Student: A tryptophan, with its broad aromatic ring, sits on a helix in this site on a SinR family protein from Cystobacterineae. The binder is an antibody Fv.

The target sequence: MFYVTYDLRAPGKNYESLWGRLAALGAKRVLESVWAVSVTGTATDVYNHLVPYIDNNDRLLVVNSADSTWTGRTVLADPRTV

The starting heavy and light chains: VH: QVQLVQSGAEVKKPGSSVKVSCKASGGRNTGLNVSWVRQAPGQGLEWMGWIIAEADKTNYAQKFQGRVIITADESSNTAYMELNSLKSEDTAVYYCAKEAKASIDLSSSSDIPGLGIWGQGTMVTVSS VL: DIVLTQTPLSLPVSLGDQASISCRSSQSLLHKNGNTYLHWYLQKPGQSPKLLIYKVSNRFSGVPDRFSGSGSGTDFTLKISRVEAEDLGVYFCSQVTESLRLTFGAGTKLELK

Computed backbone of the complex, before any changes:
């Protein structure tokens, strides 16, 4: 399982293609800018699949969650449902 | 294998509304990123809009802006398209469609953009 | 919106012929990320459309290698090297913008002479 988080640095830019790619992978939105995704591969593989859909100014971080443990408050979705 | 199953045919009067459902089933939980496309008898394909349910986003074709409402119910894995103020020229087959998933193994695969999975279509007839 | 113009609108063939269908866009389909989201669909009589080719030249799963796509910028072509009976129907090109807005060409009917 991976967590994908981003800082989108251009107000008014189109990020629908990024969200569309995340949804197509079966990702779930955990926080406004944090998604959980269950795919086979490395964190770099996930990063490379998503980087074409962000702008040069944006920030993207992918974290591999080895044991799928998490703790949170008022999340939008349970990341283990991925 | 993901399948999209749509609600049955409908006959409507001008000025009324129709709401077509599209249930995704089979395969693993892939969410509701669904496009709606219609086809009038003997005519081509016309994109109406899409929903990305996980992002709470919709986008509508200009022609349908203000008349179409696309929604989703994630708990039932079902998307809906509602078309209001129906006219006879709205007589068409209405399709839902989504992207096919290339692979869950990203080390060896890329995305398959395009509408790889289609519902069976729902005939909506608008007549007096 | 981006307009896609398909030619011809009707293409009569004999089985075994090579077929070629053109799709021309009103503006370049090259995205900032270097991809071109130009796709081809086949709709057989009484059926839903099926994806054939995605991103100009990639065959979708189960599509025979007699189908090939090519092109760039504004000009795109779908070719069938040897037409079979199962290939008859209407072919549509489509494009997707960077903001995910779709348009379709008017269609090309591949039919027997």
């Amino acid at each position: 399982m991976f967590y994908v988080t981003y800082d989108l640095r251009a107000p008014g830019k189109n990020y629908e293609s990024l969200w569309g790619r995340l949804a197509a992978l079966g990702a779930k939105r955990v926080l406004e800018s944090v998604w959980a995704v269950s795919v086979t591969g490395t964190a770099t593989d996930v990063y490379n699949h998503l980087v074409p859909y962000i702008d040069n100014n944006d920030r993207l971080l992918v974290v591999n969650s080895a044991d799928s443990t998490w703790t949170g408050r008022t999340v939008l979705a349970d990341p283990r449902t991925v | 294998q993901v399948q999209l199953v749509q609600s049955g045919a409908e006959v409507k009067k001008p000025g009324s509304s129709v709401k077509v459902s599209c249930k995704a089933s089979g395969g693993r939980n892939t969410g509701l990123n669904v496009s709606w496309v219609r086809q009038a008898p003997g005519q081509g394909l016309e994109w109406m809009g899409w929903i990305i349910a996980e992002a709470d986003k919709t986008n509508y074709a200009q022609k349908f802006q203000g008349r179409v409402i696309i929604t989703a119910d994630e708990s039932s894995n079902t998307a809906y398209m509602e078309l209001n103020s129906l006219k006879s020229e709205d007589t068409a087959v209405y399709y839902c469609a989504k992207e096919a998933k290339a692979s869950i193994d990203l080390s060896s695969s890329s995305d398959i953009p395009g509408l790889g999975i289609w519902g069976q279509g729902t005939m909506v007839t608008v007549s007096s | 919106d981006i307009v896609l113009t398909q030619t011809p609108l009707s293409l009569p063939v004999s089985l075994g012929d090579q077929a070629s269908i053109s799709c021309r866009s009103s503006q370049s389909l090259l995205h900032k990320n270097g991809n071109t989201y130009l796709h081809w669909y086949l709709q057989k009589p009484g059926q839903s459309p099926k994806l054939l080719i995605y991103k100009v030249s990639n065959r979708f799963s189960g599509v025979p290698d007699r189908f090939s796509g090519s092109g760039s910028g504004t000009d795109f072509t779908l070719k069938i090297s040897r037409v079979e009976a199962e290939d008859l129907g209407v072919y549509f090109c489509s494009q997707v913008t960077e903001s995910l807005r779709l348009t379709f060409g008017a269609g090309t009917k591949l039919e027997l002479k």

Tutor: Numbering is sequential along each chain. Antibody residues are marked heavy or light; all others, like that tryptophan, Trp19, are the target's. Every structure and outcome here is computed, with no experiment behind it.

Student: What happens with heavy N29Q, K57M, L106Y and D111E?

Tutor: They rank far lower than the start. In CDR-H3, heavy Leu106 had nestled against Leu25, Val39, Val46 and His49, while heavy Asp111 formed a salt bridge with Arg21. Larger side chains may fit poorly there, but the mutant has no reliable placement, so the cause stays open.

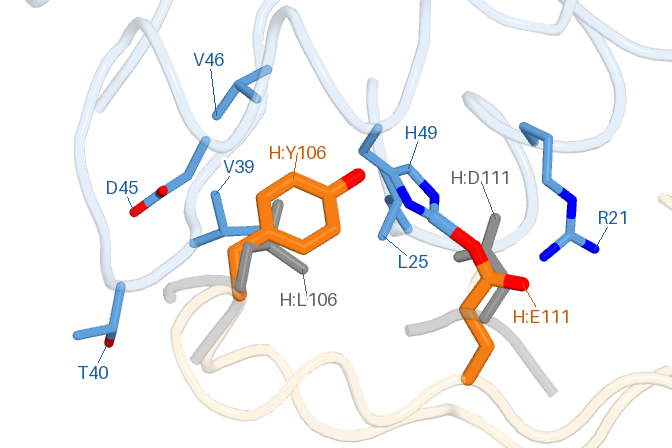
Heavy L106Y and D111E near Arg21, Val39 and His49, with old side chains gray, new ones orange and target residues blue. These views use one predicted model apiece and draw its polar contacts as dashes; the discussion ignores those that don't recur across predictions.

Student: And heavy N29D, D105T, S107D and S110L?

Tutor: These are expected to hurt. Heavy Asp105 had rested on Thr40, and the others only grazed the target. An aspartate at heavy 107 might repel nearby Asp45, though this complex is also too uncertain to tell.

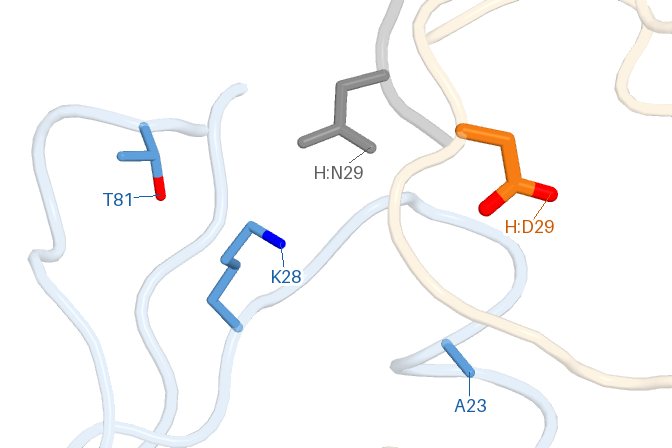
Heavy N29D with Ala23, Lys28 and Thr81.

Student: How about heavy N33F and I104R?

Tutor: The pair is predicted to bind better and becomes the incumbent, our best so far. In CDR-H1, heavy Phe33 covers Gly20, which the asparagine only skimmed; glycine leaves room for a ring against the helix. Heavy Arg104 keeps the backbone hydrogen bond with Thr40 and adds one to Ser38's backbone. Either mutation could be responsible.

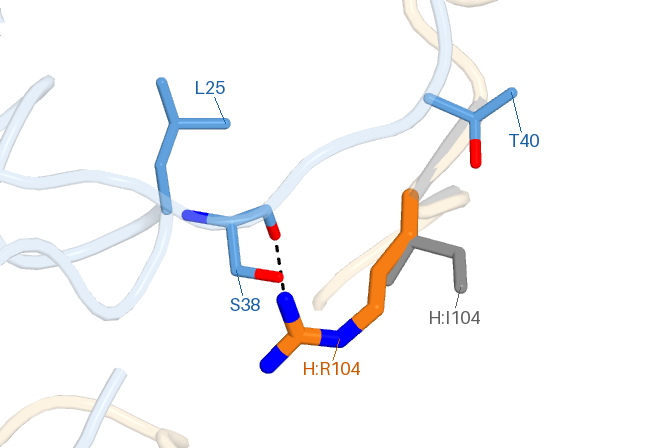
Heavy I104R with Leu25, Ser38 and Thr40.

Student: What does heavy S110D do?

Tutor: It ranks level with the incumbent, which stays. The serine only brushed His49 and the aspartate makes no lasting contact, so little seems at stake.

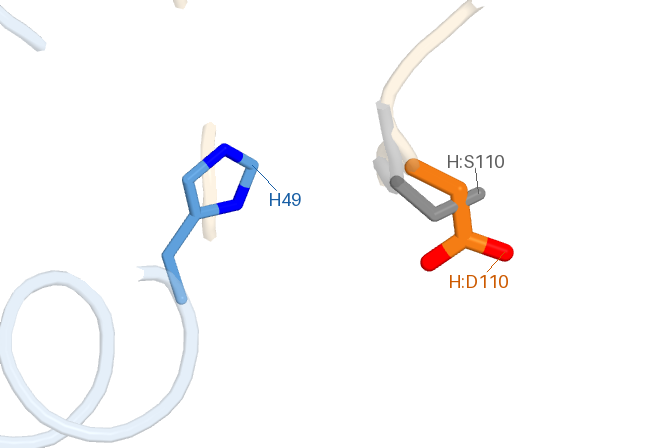
Heavy S110D beside His49.

Student: What about heavy N29G, I52P and S110T with light N33E?

Tutor: They are predicted to bind far worse. Heavy Asn29 had bonded to Val82's backbone, heavy Ile52 lay against Trp19, and light Asn33 bonded to Pro52's backbone. Glutamate cannot donate that last hydrogen bond, and proline could distort CDR-H2, but without a dependable structure these are guesses.

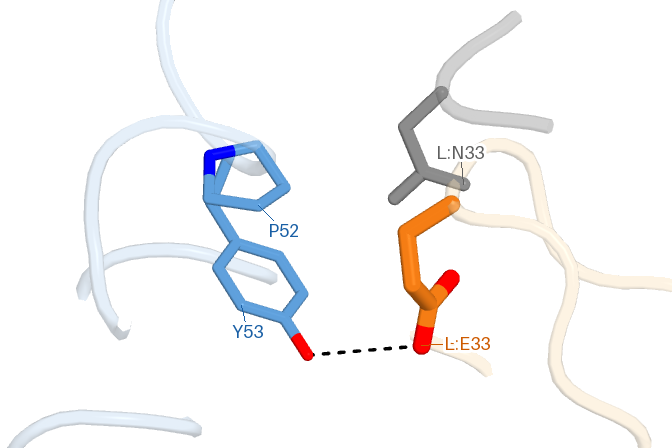
Light N33E with Pro52 and Tyr53.

Student: And heavy R28L alone?

Tutor: It ranks far lower. The arginine only grazed Arg80, Thr81 and Val82, and leucine holds no contact. Elsewhere, heavy Asn29 loses its bond to Val82, heavy Arg104 its bond to Ser38, and heavy Glu74 its salt bridge with Lys28. Perhaps the positive charge suits the target's C-terminus, but its own light contacts don't explain so large a drop.

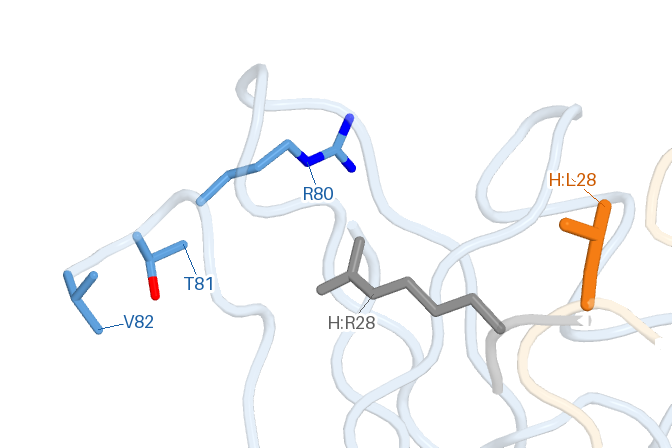
Heavy R28L with Arg80, Thr81 and Val82.

Student: How does light S99N fare?

Tutor: It is expected neither to help nor to hurt, and is dropped. Both small polar residues skim Asn14 and Glu16 from CDR-L3. Heavy Asn29 lets go of Val82, which suggests that contact is dispensable.

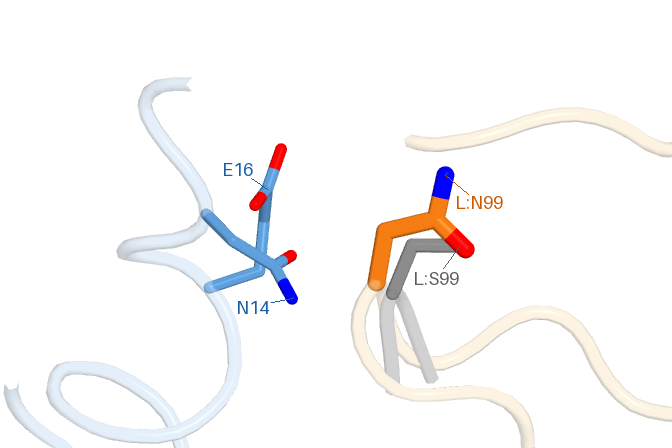
Light S99N with Asn14 and Glu16.

Student: And its neighbour, light E98I?

Tutor: The ranking hardly moves, so the incumbent stands. The glutamate just reached Ser17; with isoleucine, the backbone hydrogen-bonds to it, to no evident benefit.

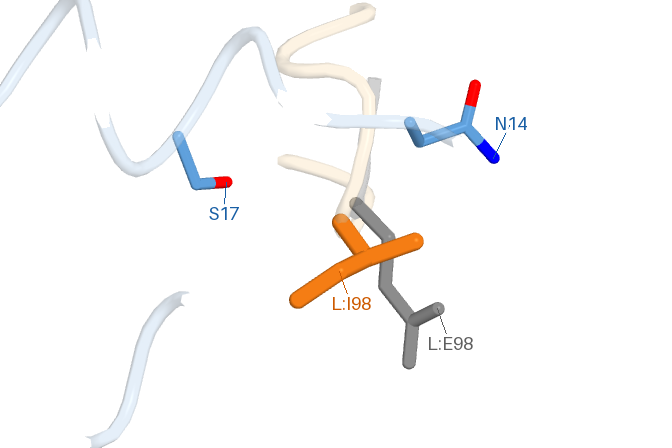
Light E98I with Asn14 and Ser17.

Student: What about heavy F33N with light K32S?

Tutor: That is expected to hurt. Light Ser32 removes a positive charge near Lys13, which should be welcome, but makes no contact itself. Heavy Asn33 gives up the ring's cover over Gly20, the likelier cause, though it isn't isolated.

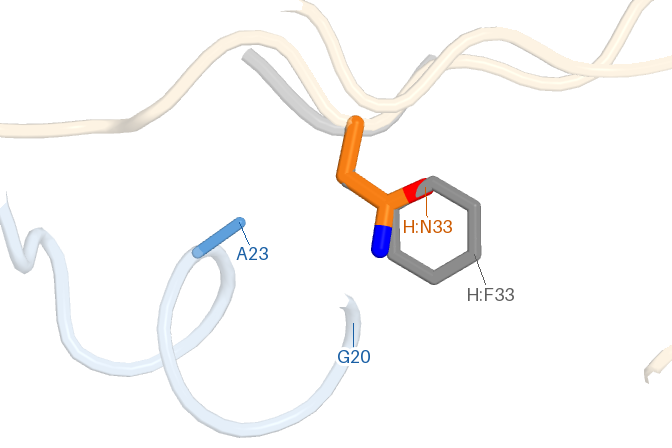
Heavy F33N with Gly20 and Ala23.

Student: And heavy G31N, K101R, S110D and I112V?

Tutor: These rank higher, and all pass into the new incumbent. Where glycine scarcely reached, heavy Asn31 rests on Ala23 and hydrogen-bonds to its backbone. Heavy Arg101 now brushes Ala24, while heavy Asp110 and Val112 hold no contact. The new amide is a plausible source of the gain, but it is never tried alone.

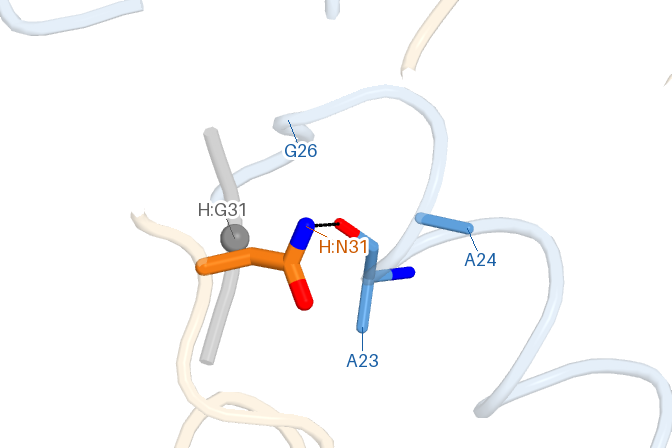
Heavy G31N with Ala23, Ala24 and Gly26.

Student: What does heavy P113Q change?

Tutor: Predicted binding stays about the same, and it isn't kept. Glutamine grazes Arg21, where proline had no contact. Heavy Ala102 gains a backbone bond with Ala24 while heavy Asp111 loses its bond to His49, so such shifts may cancel.

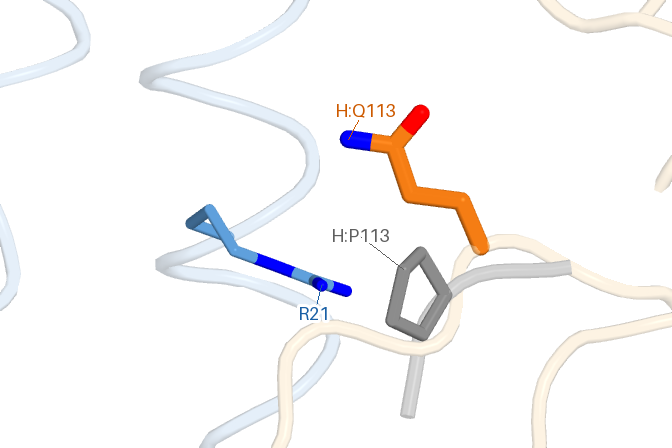
Heavy P113Q beside Arg21.

Student: Suppose heavy F33N and R104I restore the original residues?

Tutor: The design is predicted to bind far worse. Heavy Asn33 bonds to Gly20's backbone, but the ring's packing is gone. Heavy Ile104 keeps the Thr40 bond without reaching Ser38, and light Tyr37 loses its hydrogen bond to Tyr53. The pair matters, though their shares remain unclear.

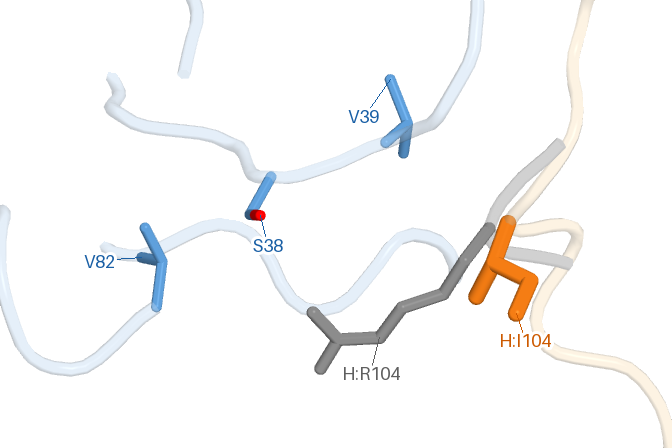
Heavy R104I with Ser38, Val39 and Val82.

Student: How about heavy L106F?

Tutor: It ranks lower. The ring keeps leucine's contacts with Val39, Asp45, Val46 and His49 and the Thr40 backbone bond, and also touches Leu25. The contacts don't explain the loss; this largely hydrophobic pocket may simply suit leucine's shape.

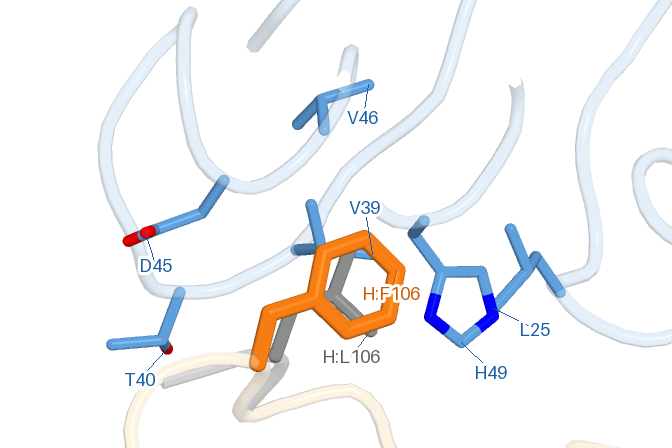
Heavy L106F among Leu25, Val39, Val46 and His49.

Student: And heavy D56W with light S99Y?

Tutor: Together they are expected to hurt. Heavy Trp56 lies against Arg29 and Leu76, where aspartate only skimmed Arg29. Light Tyr99 rests on Asn14, as the incumbent's serine does. Losing a negative charge near Arg29 could be costly, as could either ring's bulk.

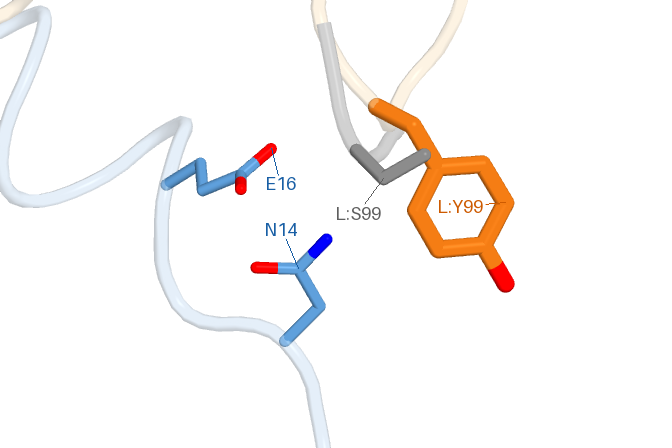
Light S99Y with Asn14 and Glu16.

Student: What about heavy R104L and S108K?

Tutor: They rank about even with the incumbent and are set aside. Heavy Leu104 trades the Ser38 bond for packing on Val39 and keeps the Thr40 backbone bond; heavy 108 stays out of contact. Arginine therefore looks replaceable, which hints that heavy Phe33 mattered more in the earlier pair.

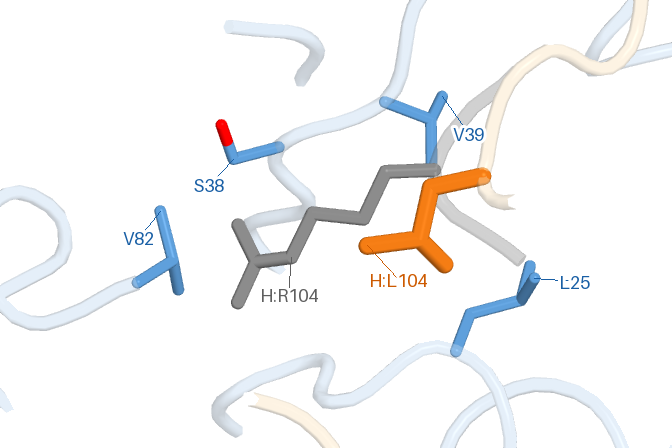
Heavy R104L with Leu25, Ser38, Val39 and Val82.

Student: And heavy D111S with light Y37K?

Tutor: These are expected to hurt badly. Heavy Ser111 loses the aspartate's salt bridge with Arg21 and hydrogen bond to His49, and light Lys37 loses the tyrosine's bond to Tyr53. Removing an acid and adding a base probably suits the region around Arg21 poorly, but the effects can't be separated.

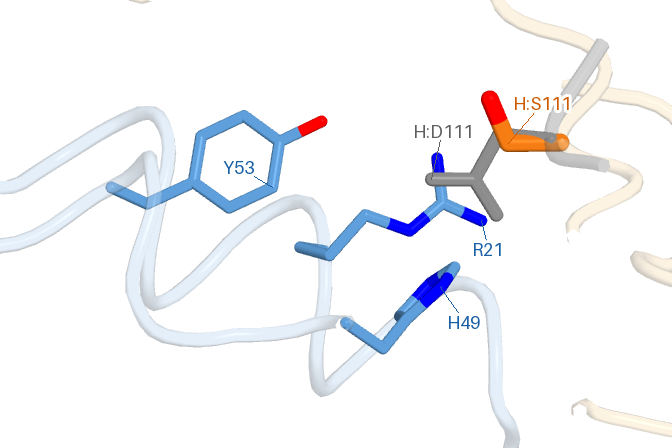
Heavy D111S with Arg21, His49 and Tyr53.

Student: What does light L100Y do?

Tutor: It is predicted to bind better and becomes the incumbent. Leucine lay on Glu16 and Ser17. Tyrosine extends along the helix to Gly20 and Arg21, hydrogen-bonding to Arg21 and to the backbones of Ser17 and Arg21. This lone mutation earns the credit, probably because a ring with a hydroxyl suits a flat, partly polar surface.

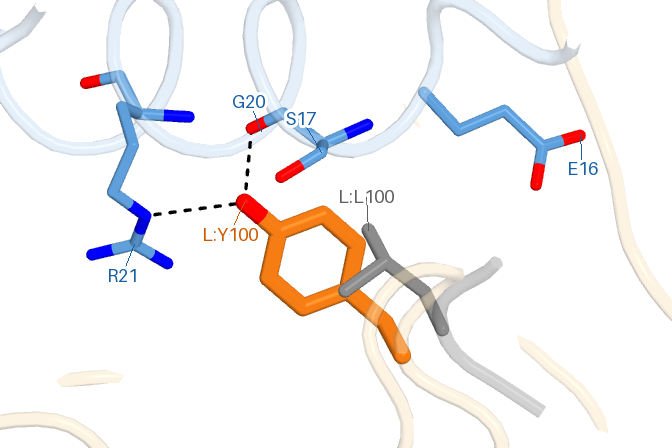
Light L100Y with Glu16, Ser17, Gly20 and Arg21.

Student: And heavy T30I?

Tutor: It ranks much the same and isn't kept. Isoleucine brushes Lys28, where threonine held no contact. Heavy Glu74 gains a salt bridge with Lys28 while heavy Arg28 loses a bond to Val82, apparently an even exchange.

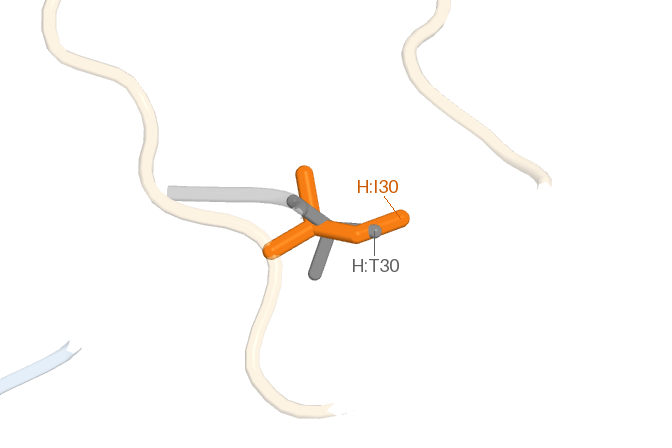
Heavy T30I, with no target residue close enough to draw.

Student: Which design comes out best?

Tutor: The one carrying heavy G31N, N33F, K101R, I104R, S110D and I112V with light L100Y. It ranks far higher than the start, and its interface is confidently predicted.

Its sequence: VH: QVQLVQSGAEVKKPGSSVKVSCKASGGRNTNLFVSWVRQAPGQGLEWMGWIIAEADKTNYAQKFQGRVIITADESSNTAYMELNSLKSEDTAVYYCAKEARASRDLSSSDDVPGLGIWGQGTMVTVSS VL: DIVLTQTPLSLPVSLGDQASISCRSSQSLLHKNGNTYLHWYLQKPGQSPKLLIYKVSNRFSGVPDRFSGSGSGTDFTLKISRVEAEDLGVYFCSQVTESYRLTFGAGTKLELK

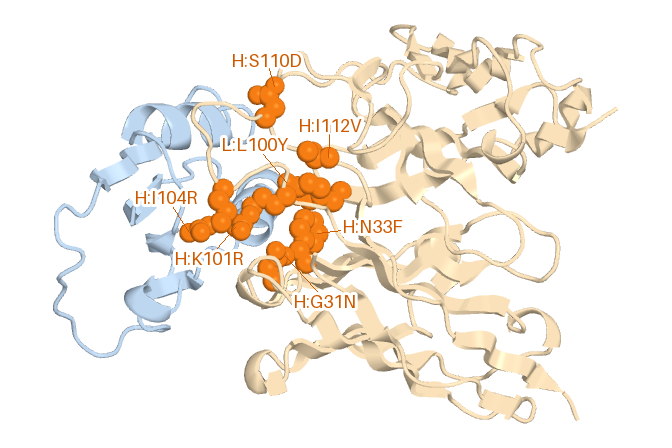
The final complex, target pale blue and binder pale orange, with side chains that differ from the start as orange spheres.

Student: So what does this target want from a binder?

Tutor: The predictions favor covering the helix from Glu16 to Ala23: tyrosine at light 100, a ring at heavy 33 over Gly20, and probably an amide at heavy 31. Hydrophobic heavy Ile52 and Ala55 lie on Trp19, the acids heavy Glu99 and Asp111 pair with Arg21, and light Asn33 and Tyr37 hydrogen-bond to Pro52 and Tyr53, though none of those is tested alone.

They also favor keeping heavy Arg28 near the target's tail, and leucine at heavy 106 in the pocket by Val39 and Val46. Heavy 104 bonds to Thr40 through its backbone and appears to accept arginine or leucine. Avoid aromatic bulk at heavy 106, leucine at heavy 28, and stripping the polar partners from Arg21 and Tyr53 together. Extra contacts at the rim are not, by themselves, expected to help.